Nanobody substitutions against the YdhG-like domain protein of Methanobacterium

The target is a YdhG-like domain-containing protein from Methanobacterium, and the sequence shown may be one domain of it. The binder is a 124-residue nanobody. Every structure and every outcome here came from a prediction model; nothing was measured at the bench. Residues are numbered sequentially along each chain as shown.

Target sequence: MKKLPLRVDVQEYLTSYDLPQKKIALKIRKKIFDIDSDLDEEIKWNNLTYRKKRPLFGIVIHKNHINLEFWQGTLLKDPDNLIEGTGKKIRHYKIRHYKIRNEDDINIHLEDFIKQAISLDSKP

Starting binder sequence: QVQLQESGGGLVQAGGSLKLSCTASGLTGDDKSMGWFRQIARKKREFVASIVVGYGTTNYLDSVKGRFIISRDDAKNTLYLQMNSLKPEDTAVYYCAAVDLDLLVSKESDFEYWGQGTQVTVSS

In silico complex, binder last:
């Protein structure tokens, strides 16, 4: 598994949270970069956000869970109904999320949603 | 099961040196942080030093910086604390700690696993 460089601002951001949330958030981050190492990461709106051409998703840390918010969340194939939210609109994006309560939620379904989101970015 | 065991404590004269060791079992790989805390009589445990195993990044309590050196022998899965220029105020029980998190950490609540402690007594 490739070790990701940890920017100082990302380290400071994550250390501001308590366990278990910072541990879970870091594991989600490692999974994201394992799937696509070329993503542009920024801290926006007090969240870790990821983009290539377009905004793709963000890690949103809550007290008792983490949401991976998908900026084109209504376009994701979700036959098992694992994606939540009504599609809140920000500009032309309809945001839905996958809820992570513990490390078991970092699984093949999450990986599939991340890959789908990245694939949507390749379209004109 | 993760187990940590400290050794190397004892009595030393002010100005002297001592090297603490901590052997770890059940923790493998580079995705972890380890550290040393100390408990001065009847006080809360305080952070002394930590290391992110995979990166080698370290952090120190200001009062020990330049005197104490945290290091690790990966082959022996052993954490060290070289303590130089010891002062009577360094007298404490020293605890080894670890967490499955490769982020630079210094809060007691950031560490999941703890050793039993080893007494260091610095005589004047």
């Amino acid at each position: 598994m490739k070790k990701l460089p940890l920017r100082v601002d990302v380290q400071e951001y994550l250390t501001s949270y308590d366990l278990p949330q910072k541990k879970i958030a870091l594991k989600i981050r490692k999974k994201i970069f394992d799937i696509d190492s070329d993503l542009d990461e920024e801290i926006k709106w007090n969240n870790l956000t990821y983009r290539k051409k377009r905004p793709l998703f963000g890690i949103v840390i809550h007290k008792n869970h983490i949401n991976l918010e998908f900026w084109q969340g209504t376009l994701l194939k979700d036959p098992d109904n694992l994606i939540e939210g009504t599609g809140k609109k920000i500009r032309h994006y309809k945001i839905r999320h996958y809820k992570i309560r513990n490390e078991d939620d970092i699984n093949i379904h999450l990986e599939d949603f991340i890959k789908q989101a990245i694939s949507l970015d390749s379209k004109p | 099961q993760v187990q940590l065991q400290e050794s190397g404590g004892g009595l030393v004269q002010a100005g002297g040196s001592l090297k603490l060791s901590c052997t770890a079992s059940g923790l493998t790989g580079d995705d972890k942080s380890m550290g040393w805390f100390r408990q001065i009589a009847r006080k809360k445990r305080e952070f002394v030093a930590s290391i992110v195993v995979g990166y080698g990044t370290t952090n120190y309590l200001d009062s020990v910086k330049g005197r104490f050196i945290i290091s690790r022998d990966d082959a022996k899965n052993t954490l060290y604390l070289q303590m130089n220029s010891l002062k009577p105020e360094d007298t404490a029980v020293y605890y080894c700690a670890a967490v499955d998190l490769d982020l630079l950490v210094s809060k007691e609540s950031d560490f999941e696993y703890w050793g039993q402690g080893t007494q260091v007594t610095v005589s004047s």

The modelled site on the target combined the loop K2 to L6, helix residues from Q11 to T15 and from K22 to K30, and the short loop Y17 to L19. It was rich in lysine, with greasy spots at L4, L6, L19 and L26 and an acidic residue at each of E12 and D18. The starting nanobody met it mostly through CDR3. There D100 and E112 paired with K23, D102 with K30, D110 with K22 and K107 with D18, while L101 and L103 covered L26. D31 in CDR1 also reached K30, and Y55 in CDR2 lay against K3.

Each candidate below was built on the parent sequence, meaning the best design at that point.

1. This candidate carried two CDR3 substitutions, L101Q and S109I. Its engagement with the target was predicted to fade, so the parent sequence stayed unchanged. In the parent, L101 sat against target K22, K23 and L26, while S109 only grazed L19. Neither new side chain was placed reliably by the model. Glutamine is polar and probably a poorer partner for L26 than leucine, but the pair was not separated.

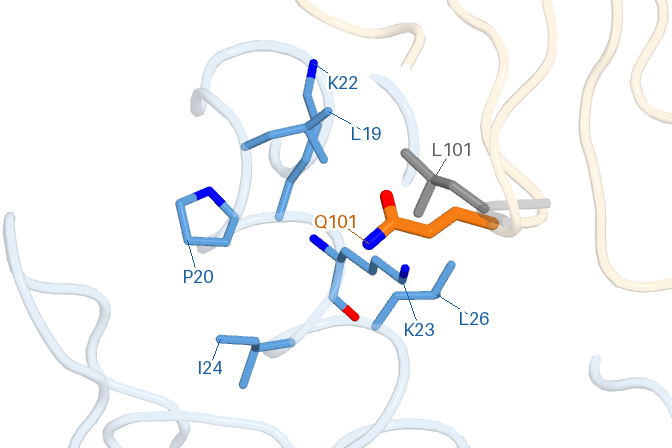
L101Q, laid onto the earlier design's pose, near target K22, K23 and L26; the old side chain is gray, the new one orange and the target's residues blue. In every panel, a dashed line is a polar contact in that particular model; some don't hold up in repeat predictions, and the text doesn't count them.

2. The substitutions were Y55W in CDR2 and L101R in CDR3. When they were introduced into the parent sequence, binding was predicted to weaken, and neither was kept. Y55 had rested on target K3 and hydrogen-bonded through its side chain to the backbone of L4; L101 had covered K22, K23 and L26. The model gave no dependable position for either replacement. Arginine at 101 would bring positive charge towards two lysines, a plausible cause, though the tryptophan may have contributed.

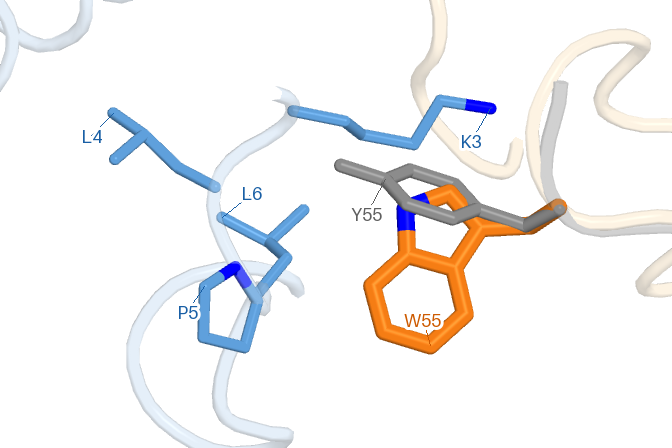
Y55W, laid onto the earlier design's pose, with target K3, L4, P5 and L6.

3. Here E112, near the end of CDR3, became tyrosine (E112Y). Scoring placed the candidate level with the parent sequence, which was retained. E112 had formed a salt bridge with target K23. Y112 lay against L19 instead, and L101 lost its contact with L26. The new aromatic contact may have offset the lost charge pair, which would explain a predicted draw.

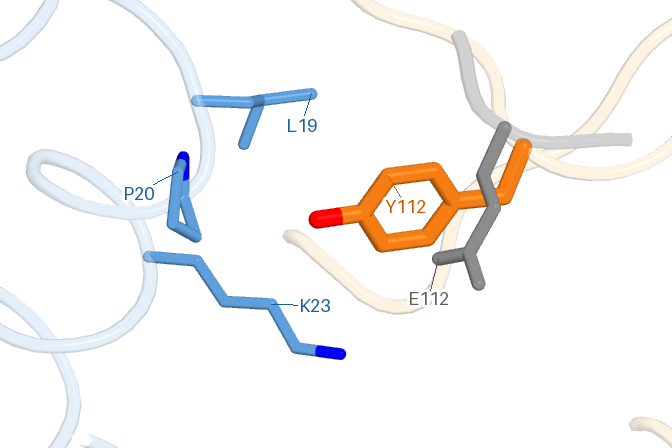
E112Y, with target L19, P20 and K23.

4. D31F in CDR1 was combined with S109T in CDR3. I'd call this pair a predicted loser for binding the target, and the parent sequence carried on. D31 had made a salt bridge with target K30, and S109 had only brushed L19. Neither replacement had a trustworthy modelled position. Phenylalanine has no charge to offer K30, which probably hurt, but the effect of S109T was not isolated.

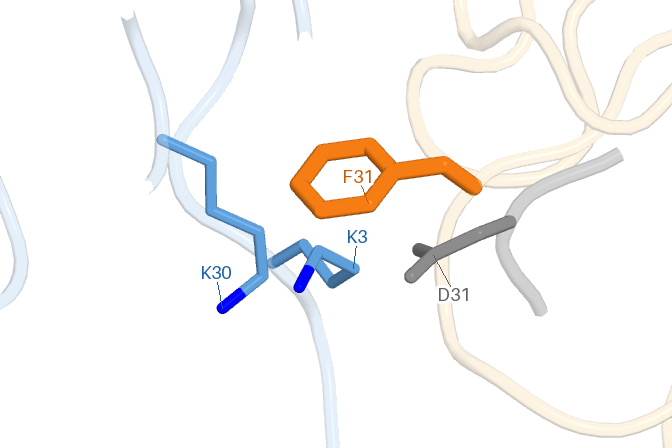
D31F, with target K3 and K30.

5. Two CDR3 substitutions, L104Y and D110M, were made together. The candidate's engagement with the target was predicted to fade, and the parent sequence was left alone. L104 had made only marginal contact with target Q11 and T15, whereas D110 had held a salt bridge with K22. The model was unsure where both new side chains went. Methionine cannot replace the negative charge beside K22, a likely but unproven reason for the loss.

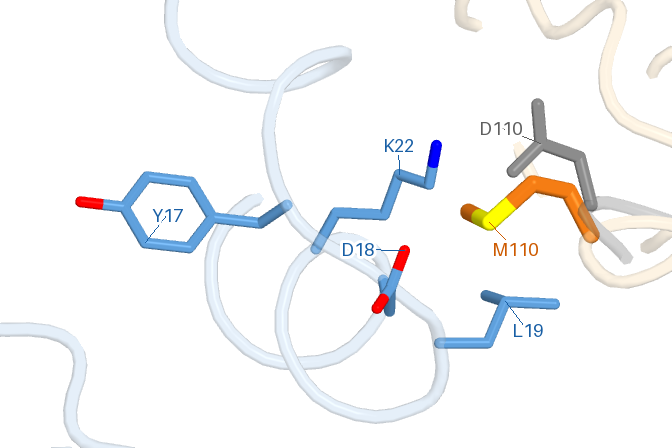
D110M, laid onto the earlier design's pose, with target Y17, D18, L19 and K22.

6. D30K in CDR1 was paired with D100A in CDR3. When both were introduced, predicted binding was essentially unchanged, and the parent sequence was kept. D30 had scarcely met target K3, while D100 had both packed against K23 and formed a salt bridge with it. No reliable contacts could be read for K30 or A100 on the binder. Losing two acidic residues beside a lysine-rich surface might have been expected to cost more; the contacts do not explain why it did not.

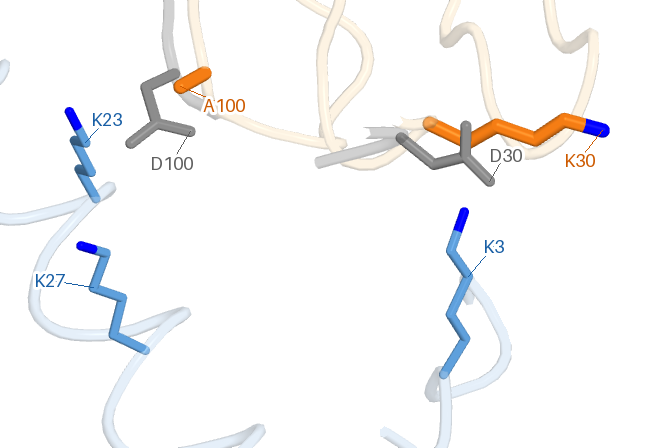
D30K and D100A, with target K3, K23 and K27.

7. L101 was replaced by tyrosine alone (L101Y). Scoring placed the candidate level with the parent sequence, so leucine stayed. L101 had covered target K22, K23 and L26, but the model did not settle on a position for Y101. Tyrosine keeps a large, partly greasy surface, which may be why little changed in the prediction.

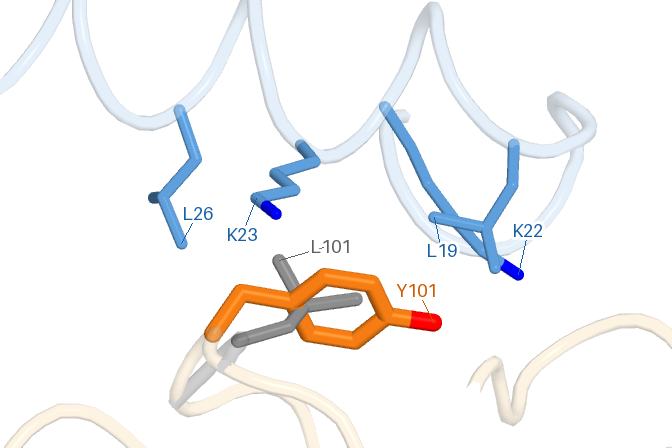
L101Y, with target L19, K22, K23 and L26.

8. Y55T in CDR2 was joined by L104H in CDR3. I'd call the pair neutral for predicted binding, and it was not carried forward. Y55 had rested on target K3 and bonded to the backbone of L4; T55 touched K3 and P5 instead. H104 lay against Q11, where L104 had made only slight contact. The small gain at 104 may have balanced the loss of the larger tyrosine, though the two effects cannot be separated.

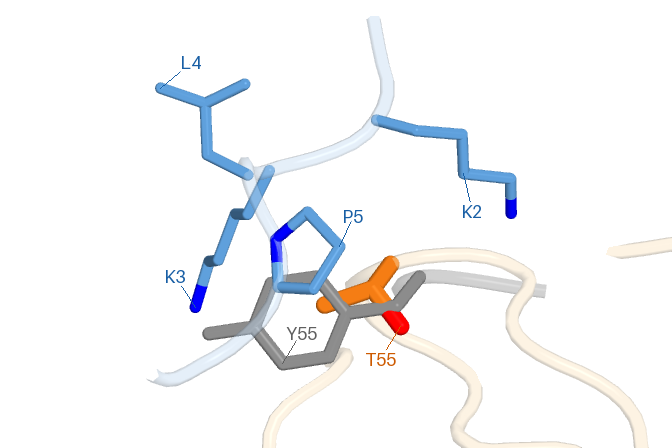
Y55T, with target K2, K3, L4 and P5.

9. This candidate combined D100E and F111L, both in CDR3. Its engagement with the target was predicted to intensify, and it became the new parent sequence. The local contacts did not make the reason obvious: E100 only grazed target K23, where D100 had formed a salt bridge, and L111 had no steady contact, where F111 had brushed L19. Elsewhere, T57 reached L6, L104 packed against Q11, and the backbone of D102 bonded to Q11. In exchange, D102 lost its salt bridge with K30, L101 its contact with K22, and L103 its contact with Q11. The gain belongs to the pair, not to either substitution alone.

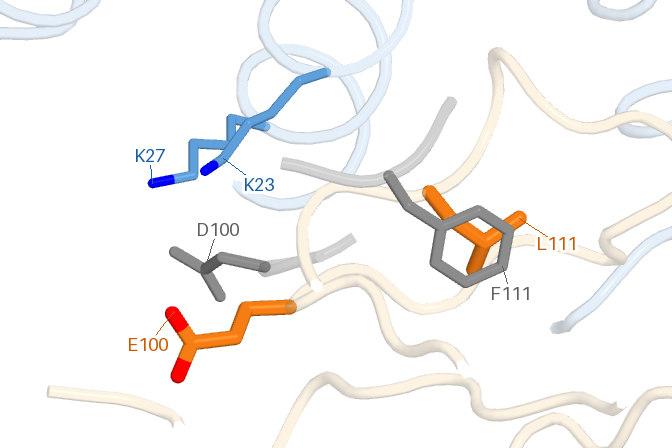
D100E and F111L, with target K23 and K27.

10. L101I was made alone in the new parent. When it was introduced, predicted binding improved, and isoleucine was carried forward. L101 had been covering target K23 and L26; I101 covered both and added K27. L103 also gained contact with L26, while Y55 lost its packing on L4. Isoleucine is as greasy as leucine but differently branched, and that shape probably suited this patch a little better.

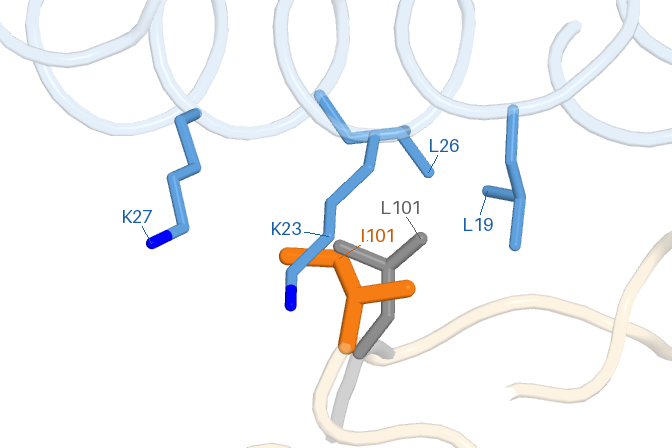
L101I, with target L19, K23, L26 and K27.

11. G54Y in CDR2 was combined with S106K in CDR3. Scoring placed the pair above the parent sequence, and both substitutions were kept. G54 had offered only a backbone hydrogen bond to target K3, whereas Y54 laid its side chain against that lysine. S106 had made no steady contact, but K106 formed a salt bridge with E12. Y55 also touched P5, and the backbone of D30 bonded to K3. The new aromatic surface and the new charge pair both plausibly helped, in shares that remain unknown.

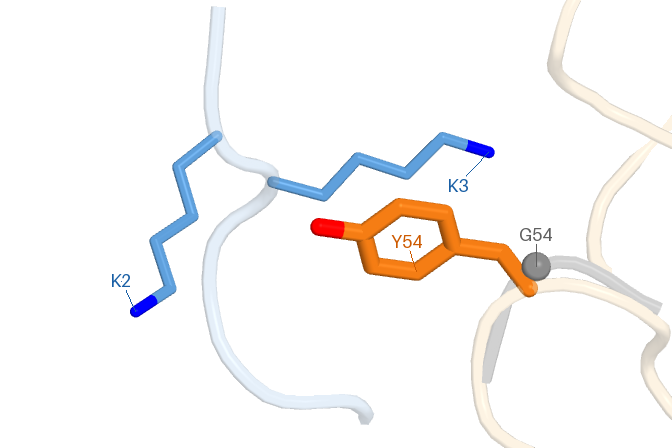
G54Y, with target K2 and K3.

12. Two acidic CDR3 residues were replaced together, D102Y and D110V. I'd call this a predicted loser for binding the target, and the parent sequence was retained. In that parent, D102 had bridged to target K3 and bonded through its backbone to Q11, and D110 had bridged to K22. Y102 gained contacts with L4, L26 and K30 and hydrogen bonds to R29 and the backbone of L26, while V110 only grazed D18 and L19. The whole pose shifted, and D31 lost its own salt bridge with K3. The new contacts probably did not repay the lost negative charges.

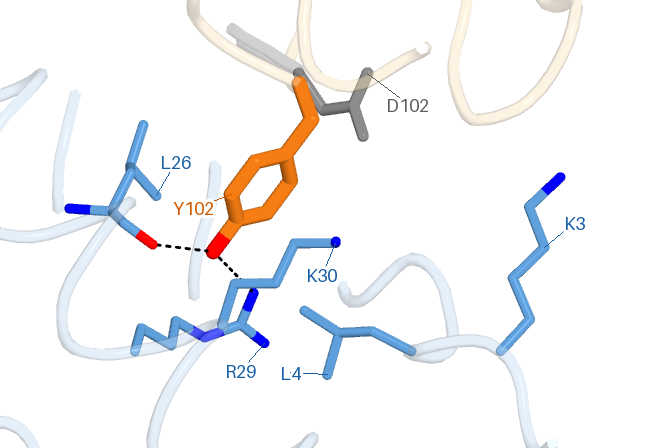
D102Y, with target K3, L4, L26, R29 and K30.

13. L104I was tried alone in CDR3. The candidate's engagement with the target was predicted to remain steady, and leucine was kept. Both residues packed against target Q11 and bonded to it through the backbone. I104 also touched L6, and K106 gained a hydrogen bond to T15. Since the two side chains are similar in size and greasiness, a near-tie is unsurprising.

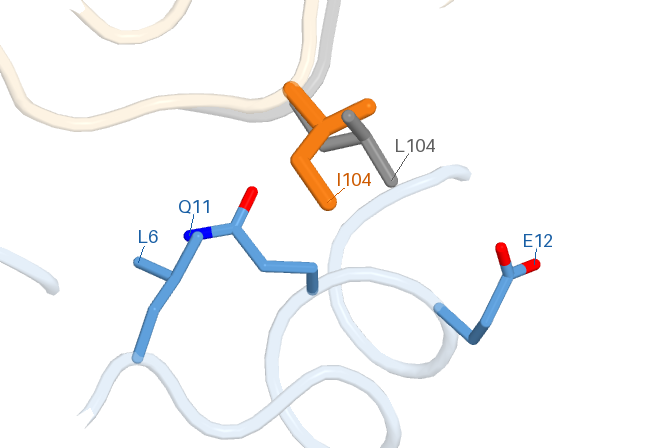
L104I, with target L6, Q11 and E12.

14. D102Y was made again, this time without a partner. When it was introduced, binding was predicted to weaken, and aspartate stayed. Y102 packed on target L4 and L26 and bonded to the backbone of L26, but the salt bridge with K3 and the backbone bond to Q11 were gone. D31 again lost its bridge to K3, and T57 its contact with L6. Because D102Y stood alone, the predicted loss can be assigned to it, probably through the missing negative charge.

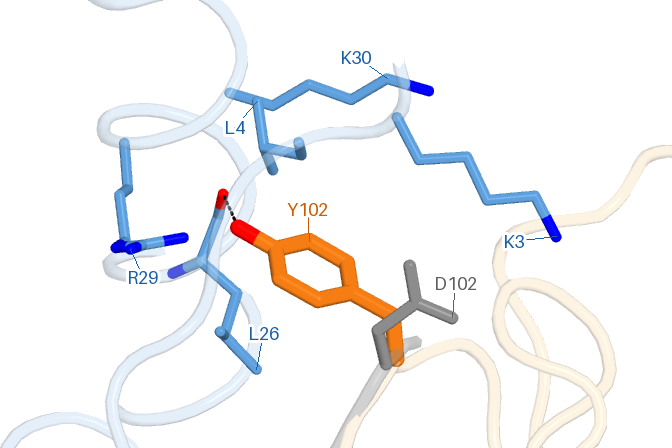
D102Y on its own, with target K3, L4, L26, R29 and K30.

15. V52R in CDR2 was combined with D102G in CDR3. Scoring placed the candidate far below the parent sequence, which was kept. V52 had only grazed target L6, while D102 had supplied the bridge to K3 and the backbone bond to Q11. Neither replacement was positioned with any certainty. Glycine has no side chain to meet K3, a likely part of this large predicted loss, but the share due to V52R is unknown.

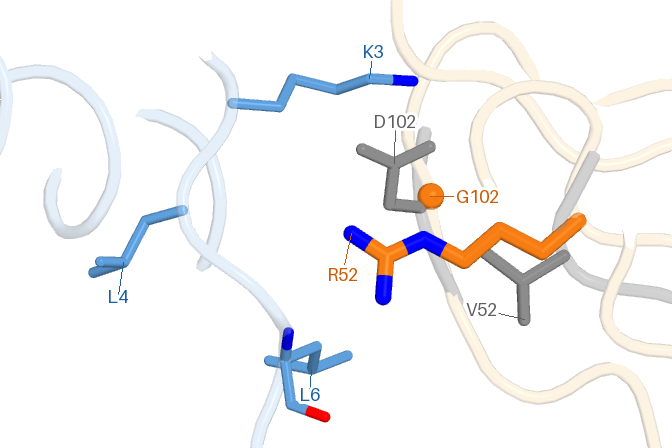
V52R and D102G, with target K3, L4 and L6.

16. Y54E in CDR2 was paired with L111R in CDR3. I'd call it a clear predicted loser for binding the target, by a large margin, and neither substitution was adopted. Y54 had lain against target K3, and L111 had barely met L19. The model could not place either new side chain securely. Glutamate might have been expected to suit K3, so simple charge matching does not explain the result, and the pair leaves the cause open.

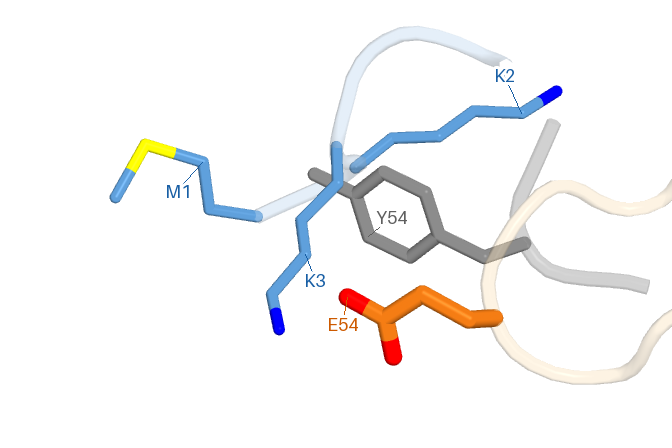
Y54E, with target M1, K2 and K3.

The best design was therefore the one reached with G54Y and S106K, which also carried D100E, L101I and F111L. It was predicted to bind far better than the starting nanobody, with a confidently modelled interface.

Final binder sequence: QVQLQESGGGLVQAGGSLKLSCTASGLTGDDKSMGWFRQIARKKREFVASIVVYYGTTNYLDSVKGRFIISRDDAKNTLYLQMNSLKPEDTAVYYCAAVEIDLLVKKESDLEYWGQGTQVTVSS

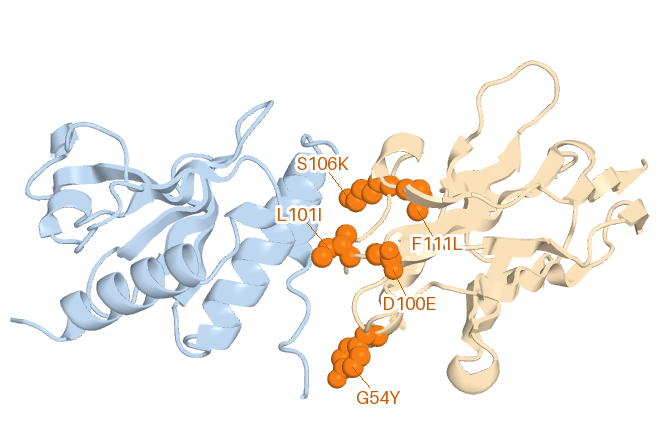
The whole final complex, with the target in pale blue, the binder in pale orange, and the side chains that differ from the start as orange spheres.

What this target wants from a binder

The predictions favor acidic side chains facing the lysines. D102 is the best supported: tyrosine there lost ground on its own, despite new contacts. D31, which pairs with K3 in the final model, and D110, which pairs with K22, also look worth keeping, though they were replaced only in combinations. Not every charge pair mattered equally, since E112Y alone and D100A with D30K were both roughly neutral.

Position 101 favors a greasy side chain over K23, L26 and K27. Isoleucine did best, tyrosine matched leucine, and glutamine and arginine appeared only in losing pairs. Position 104 accepts leucine or isoleucine against Q11.

Near K3, tyrosines at 54 and 55 form the modelled CDR2 contact, but the evidence for each comes from paired substitutions. A lysine at 106 can meet E12, and K107 already meets D18; these are the places where positive charge has an acidic partner. Elsewhere, the predictions favor avoiding added positive charge near the lysines and avoiding the loss of D102, even in exchange for a larger side chain with more contacts.